Mutations in an antibody Fv directed at a bacterial AsnC/Lrp ligand-binding domain

The surface covered by the binder comprises a helical stretch, the loop that follows it and the neighboring strands, and it mixes hydrophobic side chains with charged ones. It belongs to a bacterial protein containing the ligand-binding domain of the AsnC/Lrp transcription regulators.

Target sequence: MIGLILLRLEAGKEEAVLAKIKDIKGVNKVQAVFGRWDLVATVEAQDLNALTSLVIKNIRAIDGVSATETLVSTAL

Starting Fv: VH: QVQLVQSGAEVKKPGASVKVSCKAFGYTFTDYIIHWVRQAPGQGLEWVGWIDPEKGSTKYAQKFQGRVTMTRDTSISTAYMELSRLRSDDTAVYYCARASDEDFPEWLDVWGQGTMVTVSS VL: DIQMTQSPSSVSASVGDRVTIACRASQDINDYLNWYQQRPGKAPQLLIYAADTLESGVPSRFSGSGSGTDFTLTINSLQPEDFATYYCQQSLDVRLTFGGGTKLEIK

This is the structural model for those sequences.
Amino acid sequence: MIGLILLRLEAGKEEAVLAKIKDIKGVNKVQAVFGRWDLVATVEAQDLNALTSLVIKNIRAIDGVSATETLVSTAL
Amino acid sequence: QVQLVQSGAEVKKPGASVKVSCKAFGYTFTDYIIHWVRQAPGQGLEWVGWIDPEKGSTKYAQKFQGRVTMTRDTSISTAYMELSRLRSDDTAVYYCARASDEDFPEWLDVWGQGTMVTVSS
Amino acid sequence: DIQMTQSPSSVSASVGDRVTIACRASQDINDYLNWYQQRPGKAPQLLIYAADTLESGVPSRFSGSGSGTDFTLTINSLQPEDFATYYCQQSLDVRLTFGGGTKLEIK
Repeated sequence: MIGLILLRLEAGKEEAVLAKIKDIKGVNKVQAVFGRWDLVATVEAQDLNALTSLVIKNIRAIDGVSATETLVSTAL
Repeated sequence: QVQLVQSGAEVKKPGASVKVSCKAFGYTFTDYIIHWVRQAPGQGLEWVGWIDPEKGSTKYAQKFQGRVTMTRDTSISTAYMELSRLRSDDTAVYYCARASDEDFPEWLDVWGQGTMVTVSS
Repeated sequence: DIQMTQSPSSVSASVGDRVTIACRASQDINDYLNWYQQRPGKAPQLLIYAADTLESGVPSRFSGSGSGTDFTLTINSLQPEDFATYYCQQSLDVRLTFGGGTKLEIK
């Protein structure tokens, strides 16, 4: 299952957060974006429970992450 | 039955520290984040921080940064919150609450009974 | 931090009335808004999560609506046990914040 994780970051923390997110198992891609969000992470997880746990315990816990939103994709 | 059971009421003097415990029953303690929330008499709810019992990682509200320490003992399914350099405005009921792990983002689905901490001369 | 503002701070109502409680976020929080009920002398209890989803065991007279910045909790046909304080709470930010509460009192 694929999730897109939108991240809002604390000012000055962008490089440190990017480095930590890239090391998380299941994170395939991380992109910087413009707008109300700072990063978009593409995450692969076994199921919704695994995706939820990764977001809550691994991504939201990173120092410098202030908010997240999860978009769950469907197979096309 | 899922529940959180907290330690008893505490009376402290300004400048002291307090450590409140929160014991989990009826579920796998390490699977769920524990939040701490306080409520001053006649006031609303104020978030203090959270701990991941599996990893021991924490996040604190900025207001409490440097004065609060959250820990746990996984062998007895117990979370702890210690608040140091107490002031009279730290007088409150302190709750522990379990975060749901089922959807995004979290909500607090199980609450402890609360621990009254009174800070007075 | 995301500030949460509740209105009114208190409301008087009678059994059988319909009551609406408002919650406003200082920024767009999508539907990451939860509602809690706190009876006097008791811990808060989860009522609604994700703006409009009732927690298991919550009576259908409770409903939530809204997204973005403006949210409402509605209680249809008040019962005696509904006289309590209600709190909204956002979870978009990793640092949770609560509204100031709305006390629902018997008229």

Every structure and every effect on binding reported here comes from computation, not experiment. Residues are numbered sequentially along each chain, without an antibody numbering scheme. Each mutant is made from the best design so far, the incumbent, and is compared with it.

(1) The modeled complex suggests that heavy-chain E102H, in CDR-H3, loosens binding relative to the starting Fv. An acid gives way to a largely neutral imidazole ring. Neither the starting Fv nor the mutant can be placed reliably on the target, so contacts cannot explain the difference, and the starting Fv remains the incumbent.

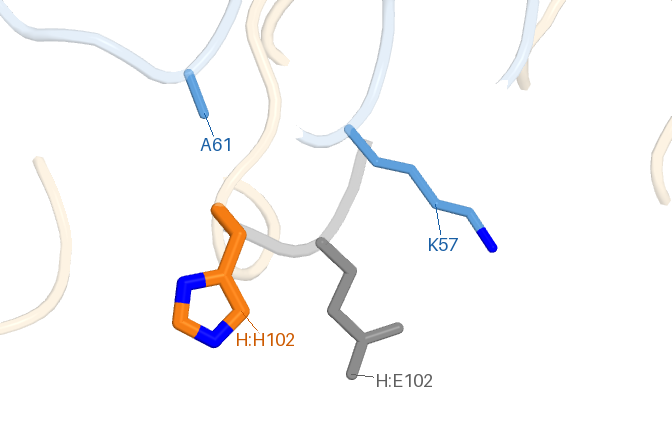
Heavy-chain E102H near target K57 and A61, with the old binder laid onto the new pose, the old side chain in gray, the new one in orange and target residues in blue. Here and below, any dashes link polar atoms that lie close in one sampled model; a bond that most other predictions lack is treated as absent in the text.

(2) Introduced into CDR-L1, light-chain Y32L compromises the predicted affinity. Leucine keeps the position hydrophobic but gives up the aromatic ring and its hydroxyl. The binding geometry is uncertain with either residue, and the tyrosine stays.

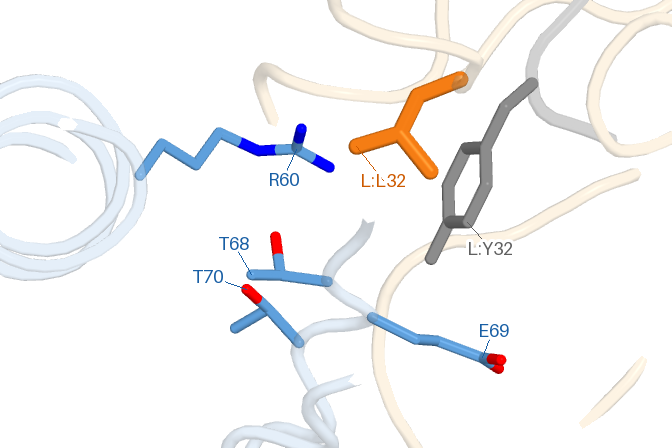
Light-chain Y32L with target R60, T68, E69 and T70.

(3) Light-chain N30R is evaluated for its effect on binding, and the computed call is unfavorable. A short neutral amide in CDR-L1 becomes a long cation. With no dependable pose, neither can be assigned a partner on the target, and the mutation is dropped.

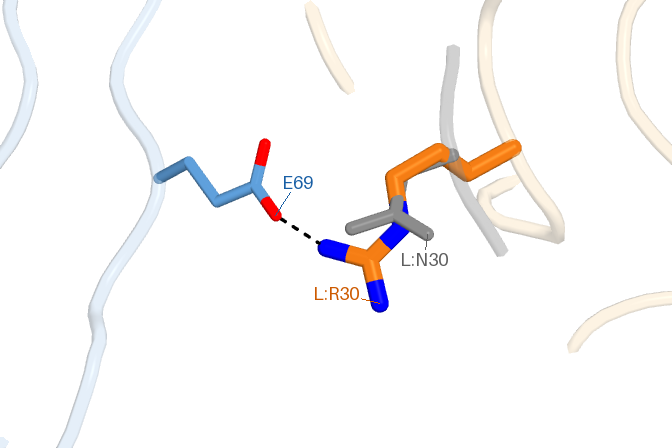
Light-chain N30R with target E69.

(4) In silico, heavy-chain D103N together with light-chain N30H should lower affinity. The first removes a negative charge from CDR-H3 with little change of shape, and the second puts a ring into CDR-L1. The pose remains unsettled and the two effects cannot be separated. Neither mutation is kept.

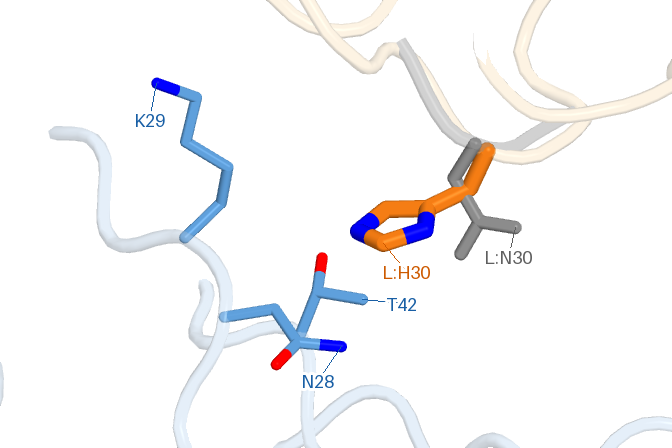
Light-chain N30H with target N28, K29 and T42, the old binder superposed on the new pose.

(5) The binder bearing heavy-chain D31R is predicted to hold the target less well than the incumbent. The mutation reverses a charge in CDR-H1, but the models are too uncertain to show what that charge faces. The aspartate is retained.

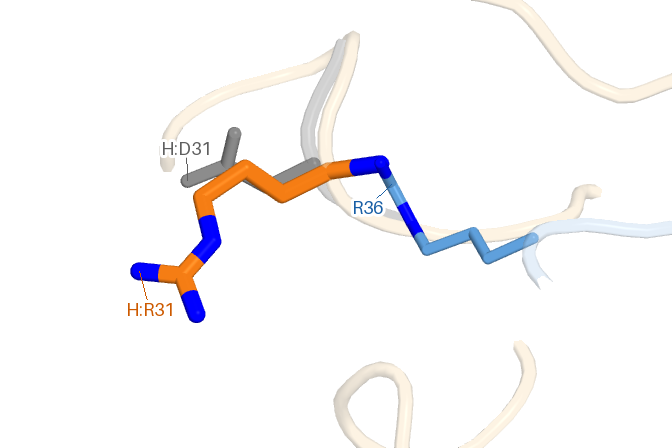
Heavy-chain D31R with target R36, the old binder superposed on the new pose.

(6) Modeling suggests that heavy-chain D31E and E106F together loosen binding. The CDR-H1 acid grows by one methylene, while an acid in CDR-H3 becomes a hydrophobic ring. No trustworthy arrangement of the complex emerges, and the pair is set aside without either mutation being singled out as the cause.

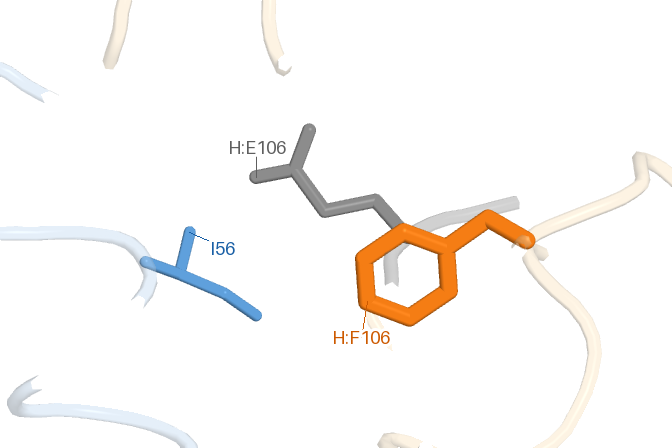
Heavy-chain E106F with target I56.

(7) Introduced together, heavy-chain K55I and light-chain D93L reduce the expected affinity. Each trades a charge for a branched hydrocarbon, in CDR-H2 and CDR-L3 respectively. The added hydrophobic surface does not settle the Fv on the target, and the incumbent stands.

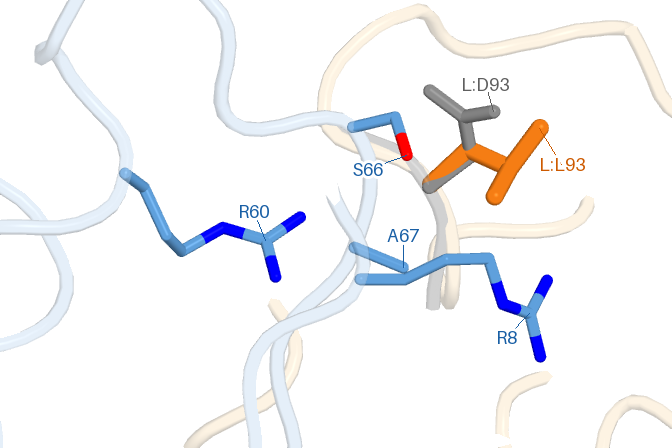
Light-chain D93L with target R8, R60, S66 and A67.

(8) For light-chain Y32D, the predicted effect on binding is unfavorable. A small acid thus fares poorly here, as leucine does, which may mean that the position benefits from an aromatic ring. No reliable contacts are available to check that inference in this comparison, and tyrosine is kept.

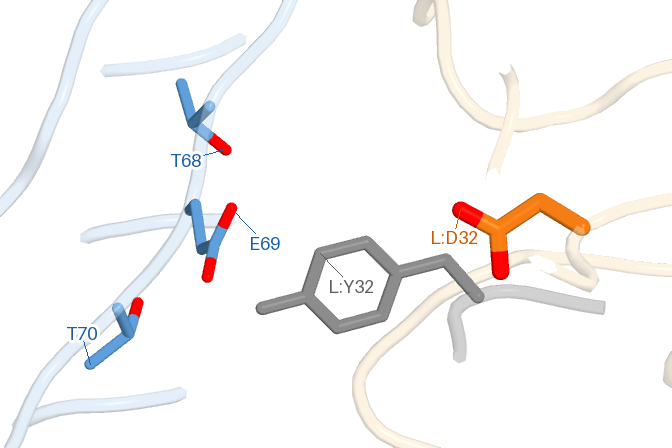
Light-chain Y32D with target T68, E69 and T70.

(9) In silico, heavy-chain E106Y combined with light-chain N30G should weaken binding. CDR-H3 exchanges an acid for an aromatic ring, and CDR-L1 loses a side chain and gains backbone freedom. The orientation of the Fv is again unresolved, and the pair is discarded. Both aromatic replacements of heavy-chain E106 come with a second mutation, so their own effects are unknown.

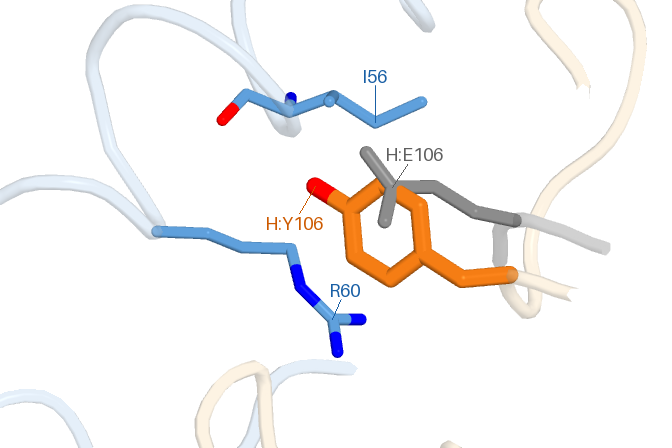
Heavy-chain E106Y with target I56 and R60.

(10) The binder bearing heavy-chain D101Y is predicted to hold the target far better than the incumbent. Where the aspartate version has no well-defined pose, the mutant has one, with the new CDR-H3 tyrosine lying against T52, S53 and I56 on the helical face of the target. These residues are uncharged and offer a carboxylate little compensation for the water it would lose on burial. A neutral side chain able to pack against them plausibly suits the patch much better. This mutant becomes the incumbent.

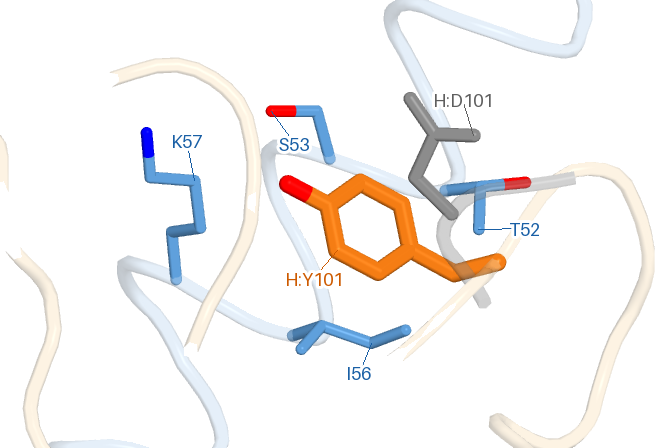
Heavy-chain D101Y with target T52, S53, I56 and K57.

(11) The modeled complex suggests that heavy-chain S57T leaves binding essentially unchanged. Neither serine nor threonine at this CDR-H2 position makes a persistent contact with the target, so the extra methyl group appears to have nothing to engage. The mutation is not carried forward.

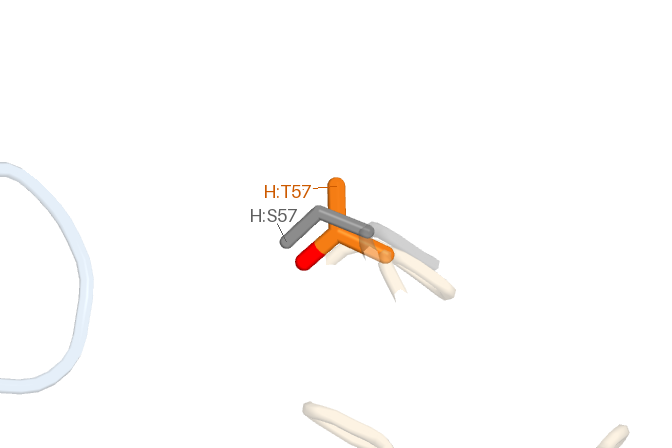
Heavy-chain S57T, with no target residue near enough to be drawn.

(12) Introduced together, heavy-chain K55A and E102D improve the predicted affinity. In CDR-H2, the lysine only grazes target K57 and N58, and the alanine makes no lasting contact. In CDR-H3, the glutamate brushes target L48, while the shorter aspartate lightly touches target L48, N49 and T52. Elsewhere, light-chain D28 loses a salt bridge to target R36. Removing a positive charge near target K57 may relieve repulsion, and the shorter acid may fit more easily beside the helix, but neither mutation is tested alone. Both pass into the new incumbent.

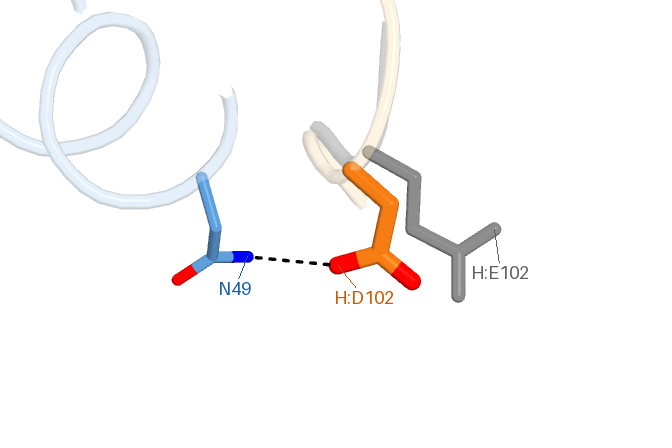
Heavy-chain E102D with target N49.

(13) Heavy-chain P105Y is assessed for its effect on binding, and the computed call is favorable. Neither residue at this CDR-H3 position is in steady contact with the target, but the neighbors change. Heavy-chain Y101 gains a hydrogen bond to target S53, and heavy-chain F104 gains a backbone hydrogen bond to target T52 and packing against target V55. Meanwhile, light-chain N30 and L92 cease to pack against target E69 and W37 respectively, and light-chain Y32 loses a hydrogen bond to the backbone of target T70. The benefit is probably indirect, perhaps because lifting the backbone constraint of proline lets the loop seat better on the helix. The mutation is carried forward.

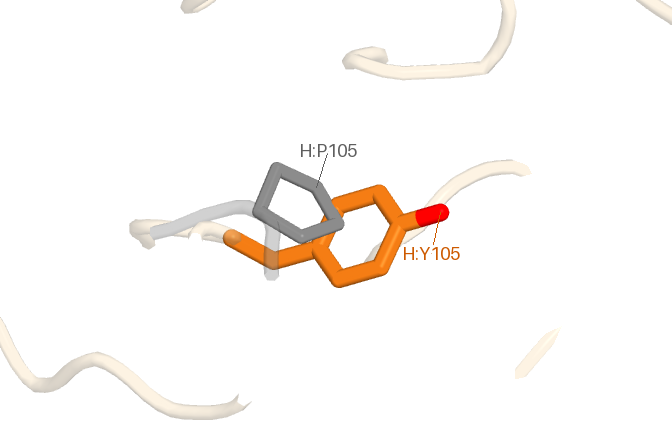
Heavy-chain P105Y, with no target residue within drawing distance.

(14) In silico, heavy-chain K59Y should lower affinity sharply. The CDR-H2 lysine hydrogen-bonds to the backbone of target I62, in the loop after the helix, whereas the tyrosine bonds to the backbone of target V65. Light-chain D93 gains packing against target S66 but loses its backbone hydrogen bond to target R60. Light-chain V94 also comes away from target V65, and the backbone of heavy-chain F104 no longer bonds to target T52. Losses in both chains suggest that the rigid ring shifts the Fv where the flexible lysine fits. The incumbent keeps its lysine.

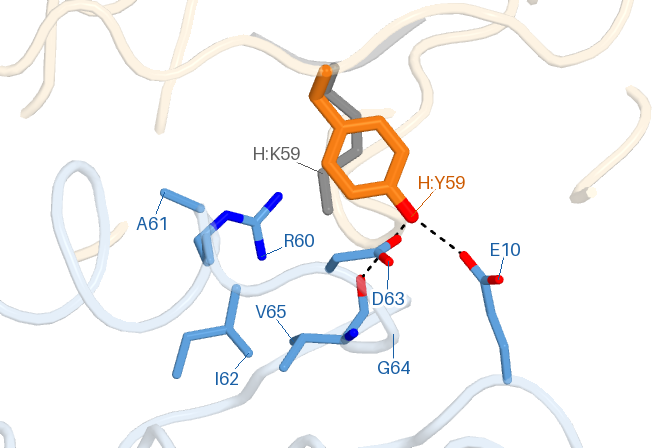
Heavy-chain K59Y with target E10 and the segment from R60 to V65.

(15) The binder bearing heavy-chain D52K is expected to hold the target about as well as the incumbent. The CDR-H2 aspartate forms a salt bridge with target K57, while the lysine packs against that residue and hydrogen-bonds to its backbone. Heavy-chain E54 also loses its salt bridge to target K57, whose hydrogen bond to the binder backbone moves from heavy-chain T30 to D31. Heavy-chain K59 trades its bond to target I62 for salt bridges with target E10 and D63. The new contacts seem to offset the lost ones, so even a charge reversal is tolerated. The incumbent is unchanged.

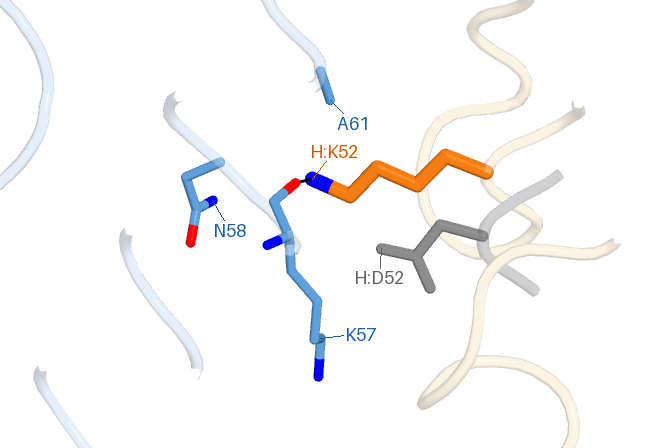
Heavy-chain D52K with target K57, N58 and A61.

(16) Modeling suggests that heavy-chain Y101Q makes little difference to binding. The tyrosine rests against target T52, S53, I56 and K57 and hydrogen-bonds to S53. Glutamine keeps that bond and the packing against target T52 and I56. Around target K57, the salt bridges from heavy-chain D52 and E54 disappear, and the backbone hydrogen bond again passes from heavy-chain T30 to D31. An aromatic ring therefore appears dispensable. What tyrosine and glutamine share, and the original aspartate lacks, is a neutral hydrogen-bonding group with a longer reach. Tyrosine stays in the incumbent.

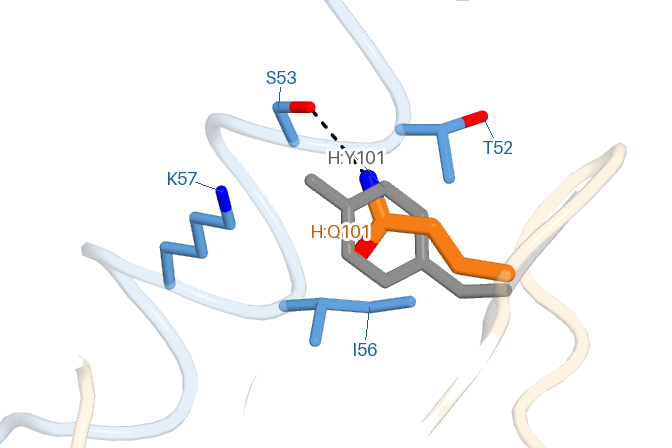
Heavy-chain Y101Q with target T52, S53, I56 and K57.

(17) Introduced into the incumbent, light-chain Y32G severely compromises the predicted affinity. The tyrosine lies against E69 on a target strand, and glycine makes no stable contact in its place. Heavy-chain F104 loses its packing against target L51 and T52 and its backbone hydrogen bond to T52. Heavy-chain D103 takes over that bond and meets target L48, and heavy-chain K59 gains a bond to the backbone of target R60, but these evidently do not compensate. Taken with the leucine and aspartate mutants, this suggests that the ring both covers the strand and helps position CDR-H3. The mutation is rejected.

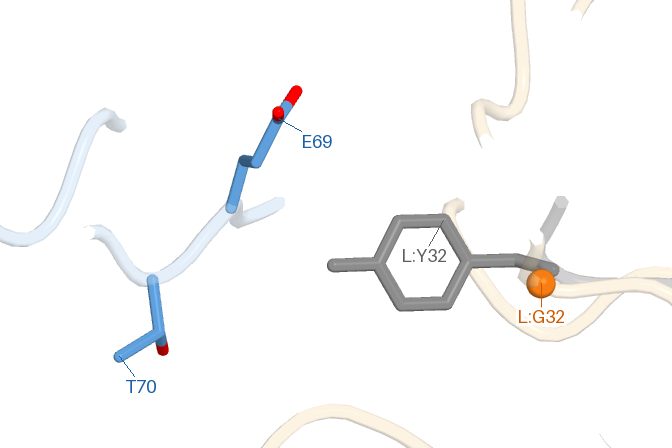
Light-chain Y32G with target E69 and T70.

(18) For heavy-chain D102H, the computed effect on binding is neutral. The aspartate only skims target T52, and the histidine makes similarly slight contact with target N49 and T52, as befits a position at the rim of the interface. Histidine here is unfavorable against glutamate in the starting Fv, but that comparison involves a different background and uncertain poses, and contacts do not explain the discrepancy. The incumbent is retained.

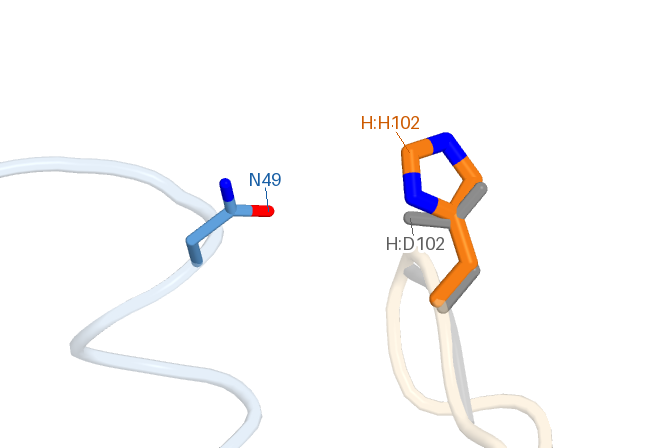
Heavy-chain D102H with target N49.

The best design overall is mutant 13, which carries heavy-chain K55A, D101Y, E102D and P105Y with an unaltered light chain. It is predicted to bind far better than the starting Fv, and its interface is modeled with confidence.

Final Fv: VH: QVQLVQSGAEVKKPGASVKVSCKAFGYTFTDYIIHWVRQAPGQGLEWVGWIDPEAGSTKYAQKFQGRVTMTRDTSISTAYMELSRLRSDDTAVYYCARASYDDFYEWLDVWGQGTMVTVSS VL: DIQMTQSPSSVSASVGDRVTIACRASQDINDYLNWYQQRPGKAPQLLIYAADTLESGVPSRFSGSGSGTDFTLTINSLQPEDFATYYCQQSLDVRLTFGGGTKLEIK

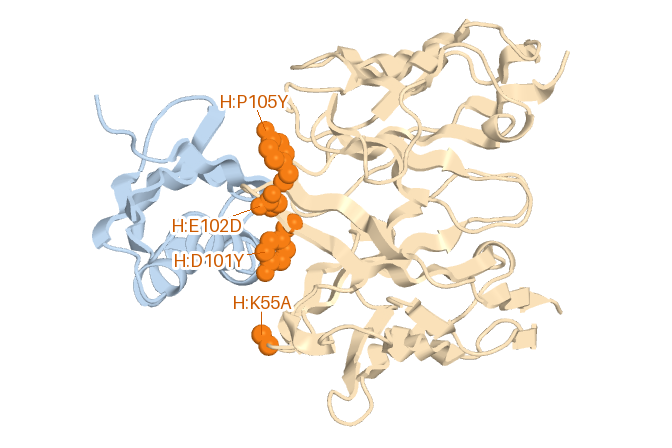
The whole final complex, with the target in pale blue, the binder in pale orange and the side chains that differ from the start as orange spheres.

On the helical face of this target, the predictions favor uncharged CDR-H3 side chains at two central positions. Heavy-chain position 101 does best with a neutral residue, tyrosine or glutamine, that packs against target T52 and I56 and hydrogen-bonds to S53. Heavy-chain F104 spans target L48, L51, T52, V55, T70 and V72, which argues for a large hydrophobic ring between helix and strand, although no mutant tests it. Tyrosine is preferred to proline at heavy-chain position 105. Alanine at heavy-chain position 55 and aspartate at 102 are favored as a pair, with histidine also tolerated at 102 in the final background.

Around this center, the predictions favor keeping the ring of light-chain Y32 against target E69 and the flexible amine of heavy-chain K59 at the target loop. The backbone of light-chain S91, L92 and D93 holds target R60, and light-chain V94 packs against target R60, V65 and S66. Salt bridges join light-chain D28 to target R36, light-chain R95 to target E10, and heavy-chain D52 and E54 to target K57, though the last two can be exchanged for other contacts at little predicted cost. The choices that the predictions most clearly disfavor are aspartate at heavy-chain position 101, tyrosine at heavy-chain position 59 and loss of the tyrosine ring at light-chain position 32.